The target is a YbjQ family protein from Streptomyces, and the chain shown may be only one domain of it. The binder is a nanobody, a single antibody domain that meets its target mainly through three loops, CDR1, CDR2 and CDR3. Residues are numbered sequentially along each chain, so the binder's numbers follow no antibody scheme.

Target sequence: MAIDLPYPVNVVTVDIPRREDPVAHSWTVWGDPVRGADAALSSLSVRAAGLGAQEVIGVRLLVLPMALMAYGTAIRYA

Starting binder sequence: EVQLQASGGGFVQPGGSLRLSCAASGSISDFYYMGWFRQAPGKEREFVSAISTADPTISYYADSVKGRFTISRDNSKNTVYLQMNSLRAEDTATYYCAPIGLYSGSARYDYWGQGTQVTVSS

Computed backbone of the complex, before any changes:
């Protein structure tokens, strides 16, 4: 009984684009600094979607004094 | 457990407006964003808009709806709205509301529900 989780765009830690289509654009994207890893990843996904990304690869968490911030490479395919 | 119910769809002519509502049966403060998604027959479900549960001034939109759709929520924080203006035939779809997040705690439940049908046709 698998249920698709509602993500605006997938965020993944691998450094390789996940679709076979050619990459049209790639750029660095980051989310808001927030408390909690889930919040940081959600912020990244929502922000990337608003910027027209179709996925975010190479995702990492940056530890800040009072927050976490997710960042990665946004991908838009041709 | 949180159950989400979208409503407010209907038939409208191009250029018209509709306001969708998403009522949650539990607390939405455990999710960082609430979102609207839509799916037309034969197409993949796509992102429409999201709003922060912590800060209602933080919102995001897909390029195809920017400037026409507005997401909001009331002070109770248990109802999210999508105001859809300047509707076009391409906006015809079943609209769903769902929490947005990567955590796996809810993977065993159907967050999509039945949705609400929006049909834009002359």
């Amino acid at each position: 009984m698998a249920i698709d989780l509602p993500y605006p765009v997938n965020v993944v830690t691998v450094d390789i684009p996940r679709r076979e289509d050619p990459v049209a654009h790639s750029w660095t994207v980051w989310g808001d600094p927030v408390r909690g890893a889930d919040a940081a990843l959600s912020s990244l996904s929502v922000r990337a979607a608003g910027l027209g990304a179709q996925e975010v690869i190479g995702v990492r968490l940056l530890v800040l004094p009072m927050a976490l911030m997710a960042y990665g490479t946004a991908i838009r395919y041709a | 457990e949180v159950q989400l119910q979208a409503s407010g769809g209907g038939f409208v002519q191009p250029g018209g407006s509709l306001r969708l509502s998403c009522a949650a049966s539990g607390s939405i403060s455990d999710f960082y964003y609430m979102g609207w998604f839509r799916q037309a027959p034969g197409k993949e479900r796509e992102f429409v808009s999201a709003i922060s549960t912590a800060d209602p001034t933080i919102s995001y939109y897909a390029d195809s709806v920017k400037g026409r759709f507005t997401i909001s929520r009331d002070n109770s924080k248990n109802t999210v709205y999508l105001q859809m203006n300047s509707l076009r035939a391409e906006d015809t779809a079943t609209y769903y509301c769902a929490p947005i997040g990567l955590y796996s705690g809810s993977a065993r439940y159907d967050y999509w529900g039945q949705g609400t049908q929006v049909t834009v046709s002359s």

The site on the target has two parts. One is a loop near the start of the chain, where P6, Y7 and P8 offer a mostly nonpolar surface. The other is helical, running from D38 through L41, S42, S43 and V46 to A49, and it mixes nonpolar side chains with small polar ones and one acidic residue. In the starting model, the binder's Y33 and A50 meet the helical part, its F37, A98 and W112 lie against P6, and its I100 spans P8 and V46.

Both the structures and the verdicts on binding, better, worse or unchanged, come from computation, not from measurement. Each mutant is built on the running best, which is at first the starting design, and is compared with it.

## Mutant 1: P99N

P99 sits in the binder's CDR3, where its side chain only grazes the target's P6. The edit replaces this nonpolar ring with a polar amide.

The mutant scores below the running best, which stays as it is. The model gives no dependable placement for N99, so its new contacts cannot be read. With so little contact to lose, the interface does not explain the drop.

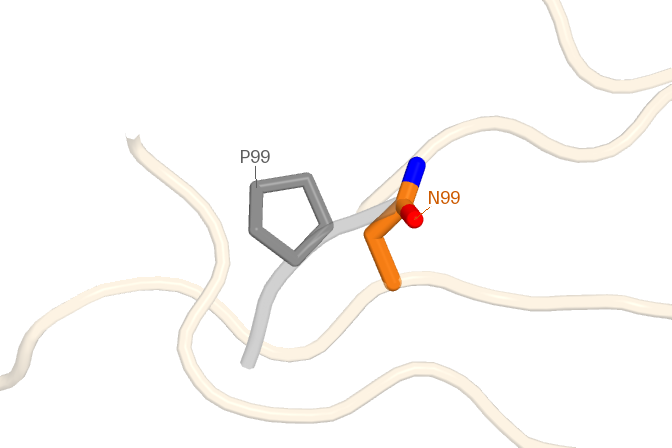
Close-up of P99N, with the old side chain in gray and the new one in orange; no target residue, which would be blue, is close enough to be drawn. The close-ups each come from a single predicted structure, whose polar contacts are dashed; the text goes by what most predictions agree on, which may be fewer bonds.

## Mutant 2: Y33H + Y109V

Y33, in CDR1, packs against the target's S42, S43 and V46 and hydrogen-bonds to S43. Y109, in CDR3, makes only marginal contact with the target's I3. Histidine replaces the first and valine the second.

Predicted binding again scores below the running best, and neither edit is kept. No reliable pose emerges for H33 or V109. Both new side chains are smaller than tyrosine, so lost contact area is a plausible cause, but the pair cannot be separated.

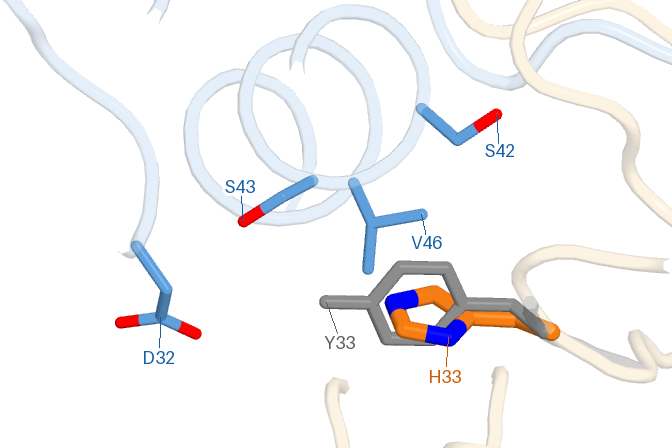
Close-up of Y33H, laid onto the earlier design's pose, with the target's D32, S42, S43 and V46.

## Mutant 3: G101T

G101 lies in CDR3 and has no side chain to offer. Its contact with the target is a hydrogen bond from its backbone to Y7.

With threonine here, the mutant scores far above the running best and replaces it. T101 pairs backbone to backbone with the target's P6, packs against that proline and hydrogen-bonds to D38. Elsewhere, the binder's R45 forms a salt bridge with the target's D4, Y60 reaches G50, and Y32 trades D38 for V34, while the backbone of L102 no longer bonds to Y7. The likely reason is that threonine supplies a small side chain, part polar and part nonpolar, where glycine has none.

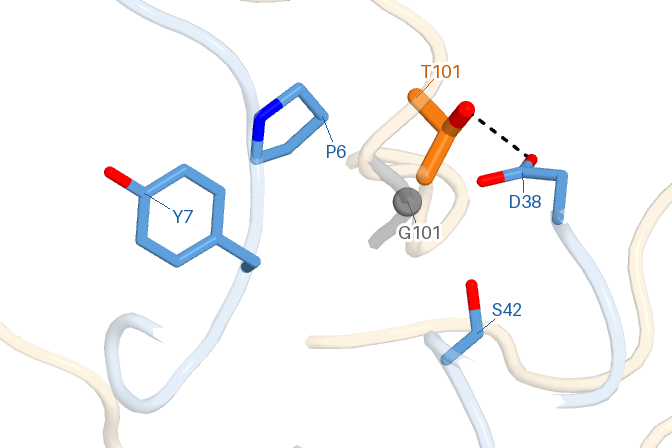
Close-up of G101T with the target's P6, Y7, D38 and S42.

## Mutant 4: L102P

In the new running best, the neighboring CDR3 residue L102 packs against the target's Y7, L41 and S42, and its backbone hydrogen-bonds to D38. Proline takes its place.

This mutant scores far below the running best and is dropped. P102 still touches L41 and S42 but loses Y7 and the bond to D38. The binder's T101 and Y103 lose their hydrogen bonds to D38 as well. The cost probably combines a smaller nonpolar contact with the loss of polar contacts around D38.

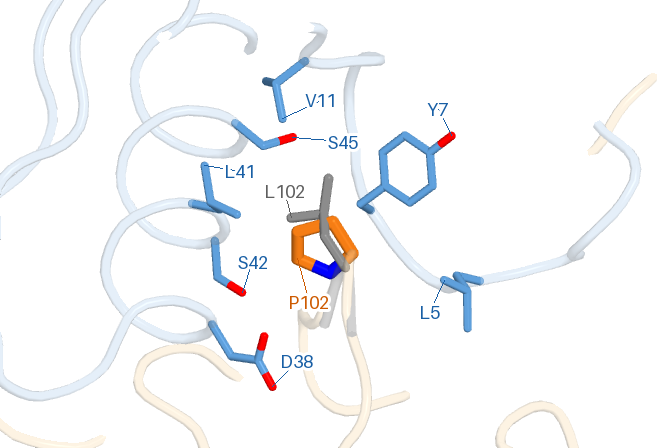
Close-up of L102P with the target's L5, Y7, V11, D38, L41, S42 and S45.

## Mutant 5: A98W

A98, at the start of CDR3, sets its small methyl group against the target's P6. The edit puts the largest natural side chain in its place.

The result scores far below the running best, so alanine remains. The model does not settle on a trustworthy position for W98. Tryptophan is nonpolar enough for a proline, so its bulk is the more likely problem.

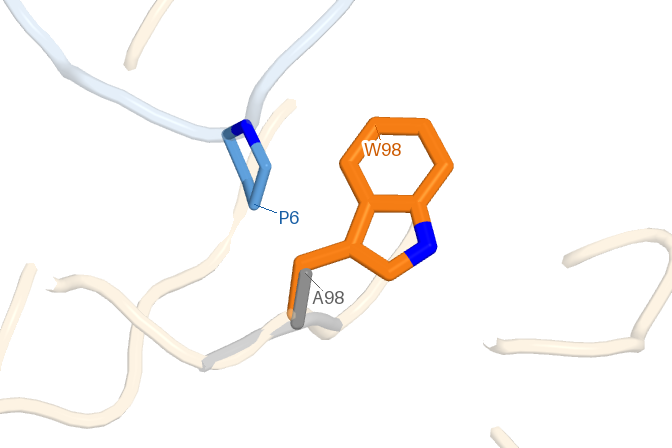
Close-up of A98W, laid onto the earlier design's pose, with the target's P6.

## Mutant 6: Y111F

Y111, near the end of CDR3, packs its ring against the target's P6. Phenylalanine keeps the ring and removes only the hydroxyl.

The mutant scores level with the running best, which is left unchanged. F111 still rests on P6, and the only listed loss is the contact between the binder's Y60 and the target's G50. The aromatic ring appears to do the work here, with the hydroxyl adding little.

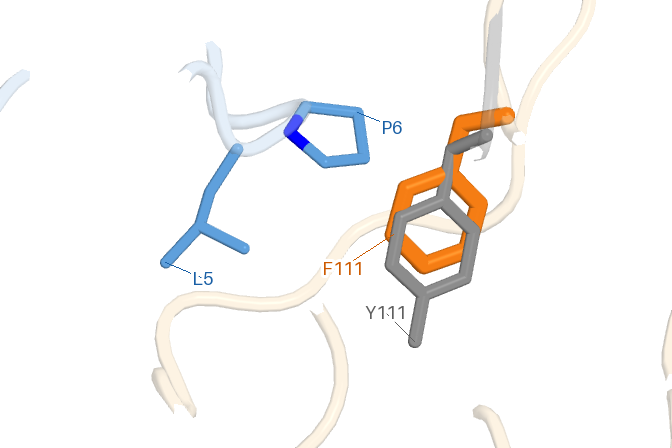
Close-up of Y111F with the target's L5 and P6.

## Mutant 7: T101I + Y103R

T101 pairs with the backbone of the target's P6, packs against it and hydrogen-bonds to D38. Y103, also in CDR3, packs against D38 and bonds to it through its backbone. Isoleucine and arginine replace them.

Together the edits score below the running best, and neither is carried forward. I101 keeps its contacts with P6 but loses the bond to D38, while R103 gains a salt bridge with D38. The binder's Y33 recovers a hydrogen bond to S43, and L102 spreads onto V11 and S45, though its backbone lets go of D38 and Y60 leaves G50. Isoleucine has no polar group with which to replace threonine's bond, and the new salt bridge apparently does not make up the difference. How much each edit contributes stays open.

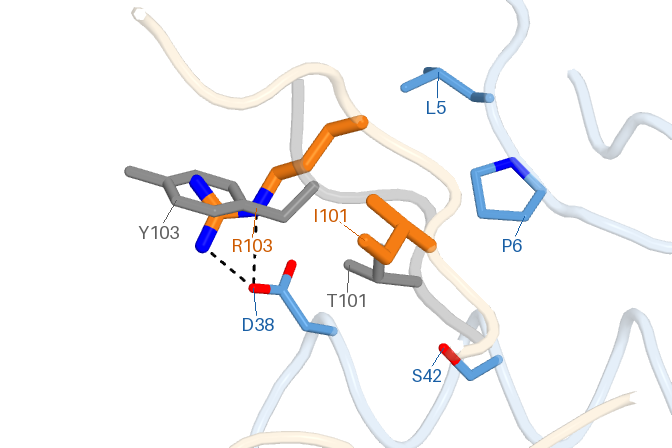
Close-up of T101I + Y103R with the target's L5, P6, D38 and S42.

## Mutant 8: L102S

L102 again packs against the target's Y7, L41 and S42 and bonds to D38 through its backbone. Serine is both smaller and polar.

Predicted binding scores far below the running best, and leucine stays. S102 touches Y7 and hydrogen-bonds to D38, but contact with L41 and S42 is gone. The binder's Y33 gains a bond to S43, while R45 loses its salt bridge with D4 and Y103 loses D38 entirely. A polar bond from serine seems a poor exchange for leucine's nonpolar bulk.

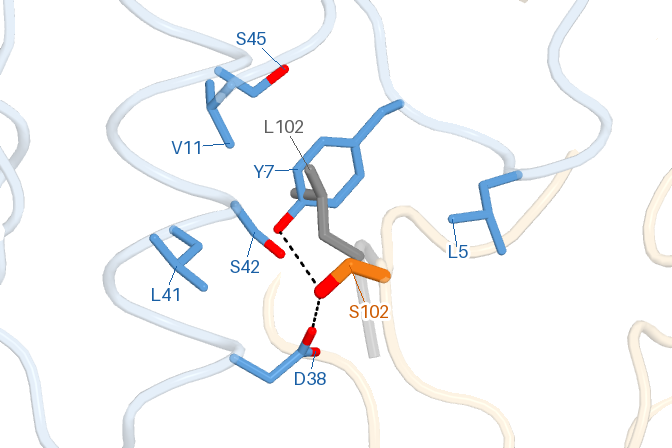
Close-up of L102S with the target's L5, Y7, V11, D38, L41, S42 and S45.

## Mutant 9: P99F

P99 still only skims the target's P6. This edit brings in a large aromatic side chain.

The mutant scores far below the running best and is not kept. F99 has no placement that can be relied on. Polar asparagine and nonpolar phenylalanine both fail to improve on proline here, so polarity alone does not account for the result, and the contacts offer no further explanation.

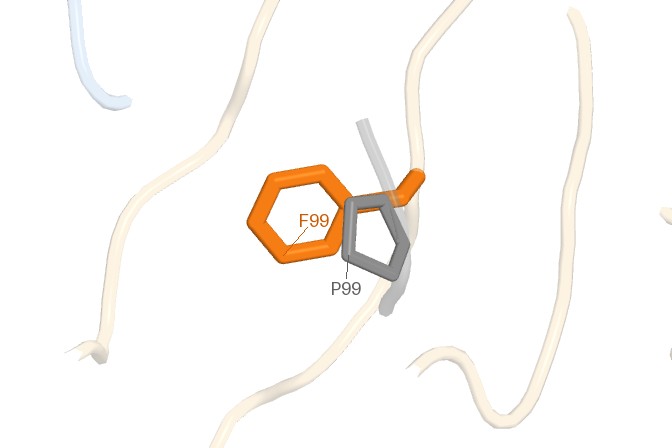
Close-up of P99F; no target residue is close enough to be drawn.

## Mutant 10: I100N

I100, in the middle of CDR3, packs against the target's P8, S42 and V46, and its backbone hydrogen-bonds to S42. Asparagine replaces it.

The outcome scores far below the running best, so isoleucine is retained. Again the model yields no firm pose, leaving N100's contacts unknown. A likely factor is the loss of isoleucine's nonpolar bulk beside P8 and V46.

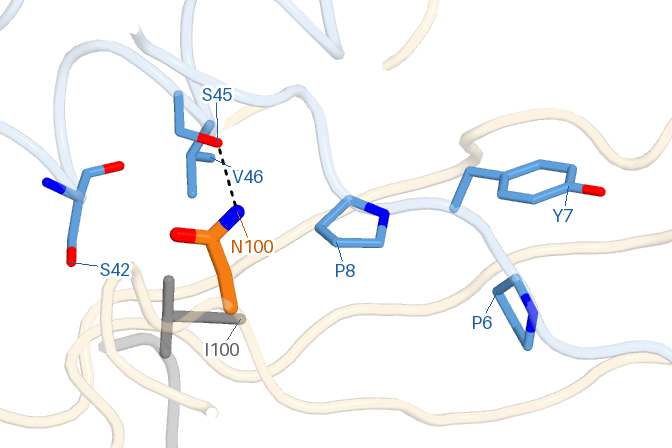
Close-up of I100N with the target's P6, Y7, P8, S42, S45 and V46.

## Mutant 11: Y32Q + T101A

Y32, in CDR1, packs against the target's V34 and A39. T101 has the contacts with P6 and D38 described above. The edits bring in glutamine and alanine.

This pair scores far below the running best and is set aside. Q32 holds on to A39 but not V34, and A101 keeps its backbone pairing and packing with P6 but loses D38. Beyond the edited positions, Y60 loses G50, I100 no longer packs against S42, and the backbone of L102 loses D38. Glutamine lacks an aromatic ring and alanine lacks a hydroxyl; either loss could matter, and the pair does not show which weighs more.

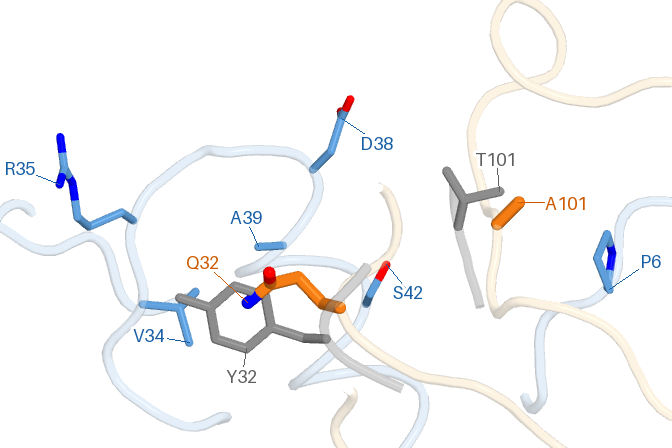
Close-up of Y32Q + T101A with the target's P6, V34, R35, D38, A39 and S42.

## Mutant 12: L102G

Here the edit strips away the side chain of L102, which packs against the target's Y7, L41 and S42, while its backbone bonds to D38.

The mutant scores below the running best, and the edit is discarded. G102 only brushes the surrounding target residues, from Y7 and V11 to L41 and S42. The binder's T101 and Y103 gain contact with L5, and T101's side chain bonds to the backbone of P6, but R45 loses D4, Y60 loses G50 and I100 loses its packing on S42. Without a side chain, position 102 can no longer fill the nonpolar surface, which probably outweighs the gains.

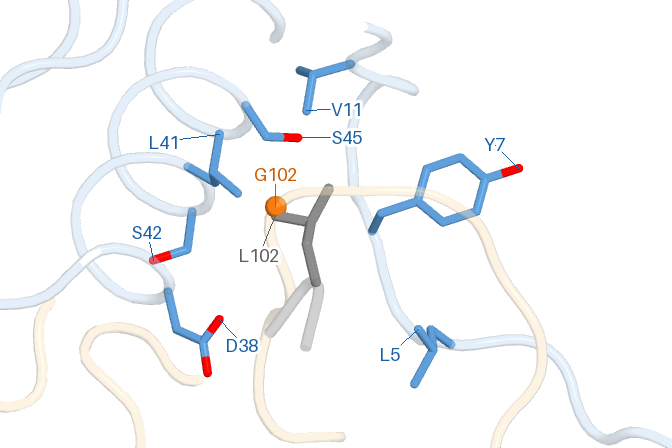
Close-up of L102G with the target's L5, Y7, V11, D38, L41, S42 and S45.

## Mutant 13: S52N + Y103G

S52, in CDR2, has no lasting contact with the target. Y103 packs against the target's D38 and bonds to it through its backbone. Asparagine and glycine replace them.

The double mutant scores above the running best and becomes the new one, carrying both edits forward. N52 still has no lasting contact, while G103 keeps the backbone bond to D38 and gives up the packing. The contacts do not explain the gain, nor do they show which edit brings it.

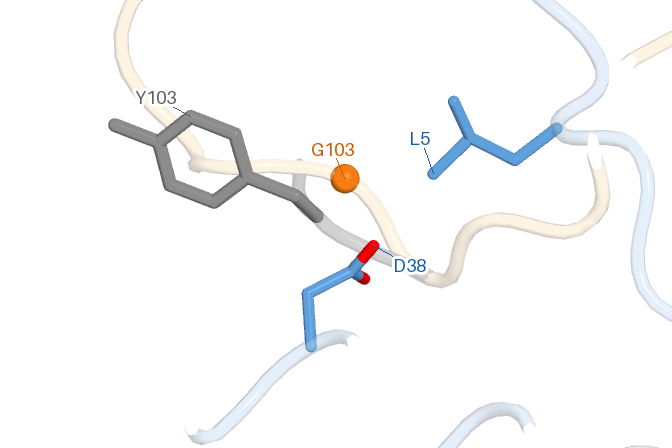
Close-up of Y103G with the target's L5 and D38.

## Mutant 14: A98Y

A98 still lies against the target's P6 in the updated running best. Tyrosine is aromatic, like tryptophan, but somewhat smaller and carries a hydroxyl.

It scores far below the running best, and alanine stays. No dependable pose is available for Y98. As with tryptophan, too much bulk at this position is the simplest inference.

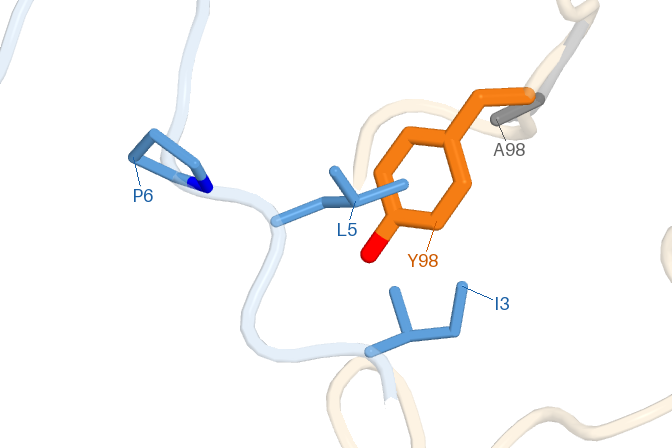
Close-up of A98Y with the target's I3, L5 and P6.

## Mutant 15: I100V + Y109F

I100 packs against the target's P8, S42 and V46 and bonds to S42 through its backbone, and Y109 grazes I3. Valine is one carbon smaller than isoleucine, and phenylalanine is tyrosine without its hydroxyl.

Even these mild edits score far below the running best, which remains in place. Neither V100 nor F109 can be positioned with any certainty. Valine's smaller nonpolar surface may contribute, but the pairing leaves the cause unresolved.

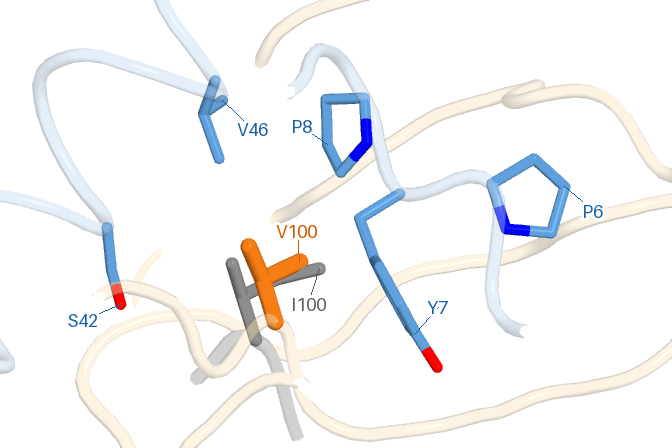
Close-up of I100V with the target's P6, Y7, P8, S42 and V46.

## Mutant 16: L102K + G103A

L102 now packs against the target's Y7, V11, L41 and S42, and its backbone bonds to D38, as does that of G103. Lysine and alanine are the replacements.

The mutant scores far below the running best, so both edits are rejected. The predicted arrangement is too uncertain to assign contacts to K102 or A103. A charged lysine suits the nonpolar surroundings of position 102 poorly, although the part played by G103A is unknown.

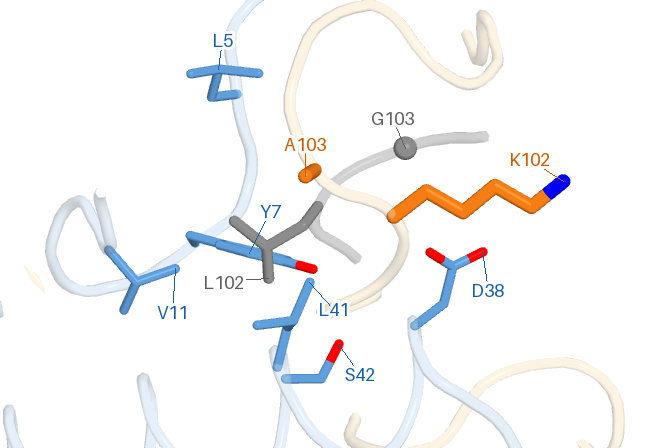
Close-up of L102K + G103A with the target's L5, Y7, V11, D38, L41 and S42.

## Mutant 17: Y33H + P99V

In the running best, Y33 packs against the target's S43 and V46, and P99 just touches P6. Histidine and valine replace them.

Together they score far below the running best, and neither is adopted. The model finds no convincing position for H33 or V99. Histidine's smaller ring may give up contact with the helix, but the combination isolates neither edit.

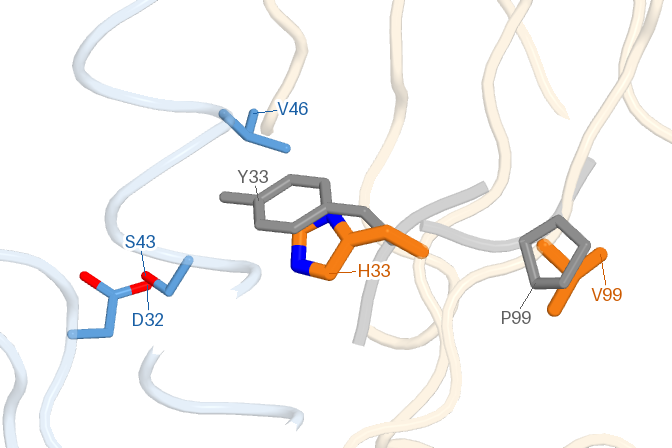
Close-up of Y33H + P99V, laid onto the earlier design's pose, with the target's D32, S43 and V46.

## The resulting design

The overall best is the design from mutant 13, which carries S52N, G101T and Y103G. It scores far above the starting design, and its predicted interface is held with moderate confidence.

Final binder sequence: EVQLQASGGGFVQPGGSLRLSCAASGSISDFYYMGWFRQAPGKEREFVSAINTADPTISYYADSVKGRFTISRDNSKNTVYLQMNSLRAEDTATYYCAPITLGSGSARYDYWGQGTQVTVSS

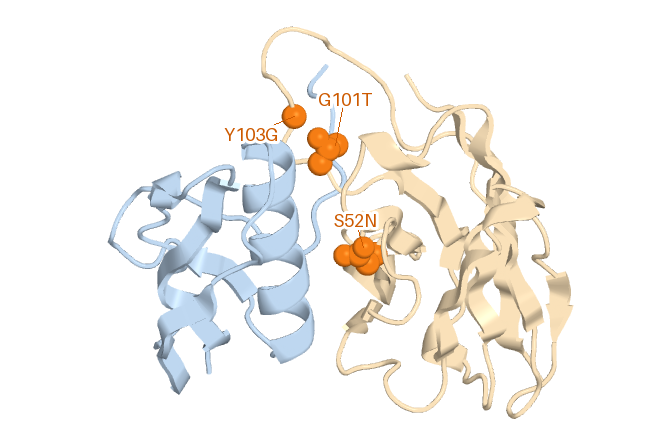
The whole final complex, with the target in pale blue, the binder in pale orange and the side chains that differ from the start shown as orange spheres.

## What this target wants from a binder

The predictions favor a CDR3 that fits closely between the target's P6–P8 loop and its helical surface. Threonine at 101 is the clearest gain: it meets P6 and hydrogen-bonds to D38. Alanine and isoleucine keep the P6 contact without that bond and score lower, though each was tried alongside another edit.

Position 102 calls for leucine, a nonpolar side chain that fills the space near Y7, L41 and S42. Proline, serine and glycine each score lower on their own, as does lysine in a pair. Position 100 favors isoleucine against P8 and V46; asparagine alone is far worse, and the evidence against valine comes only from a pair. At 98, a small alanine beside P6 is preferred to tryptophan or tyrosine. Proline at 99 is also best kept, although its few contacts do not say why.

An aromatic ring suits position 111, with or without a hydroxyl. Tyrosine at 33 looks favorable against S43 and V46, and tyrosine at 32 against V34 and A39, but their replacements were tested only in pairs. Glycine at 103 and asparagine at 52 belong to the best design without their separate effects being known. The framework residues F37, F47, Y60 and W112 also line the modelled interface, yet none was varied, so their importance is inferred from contacts alone.

What the predictions advise against is bulk at 98, polar or undersized side chains at 102, and the loss of threonine's bond to D38 at 101.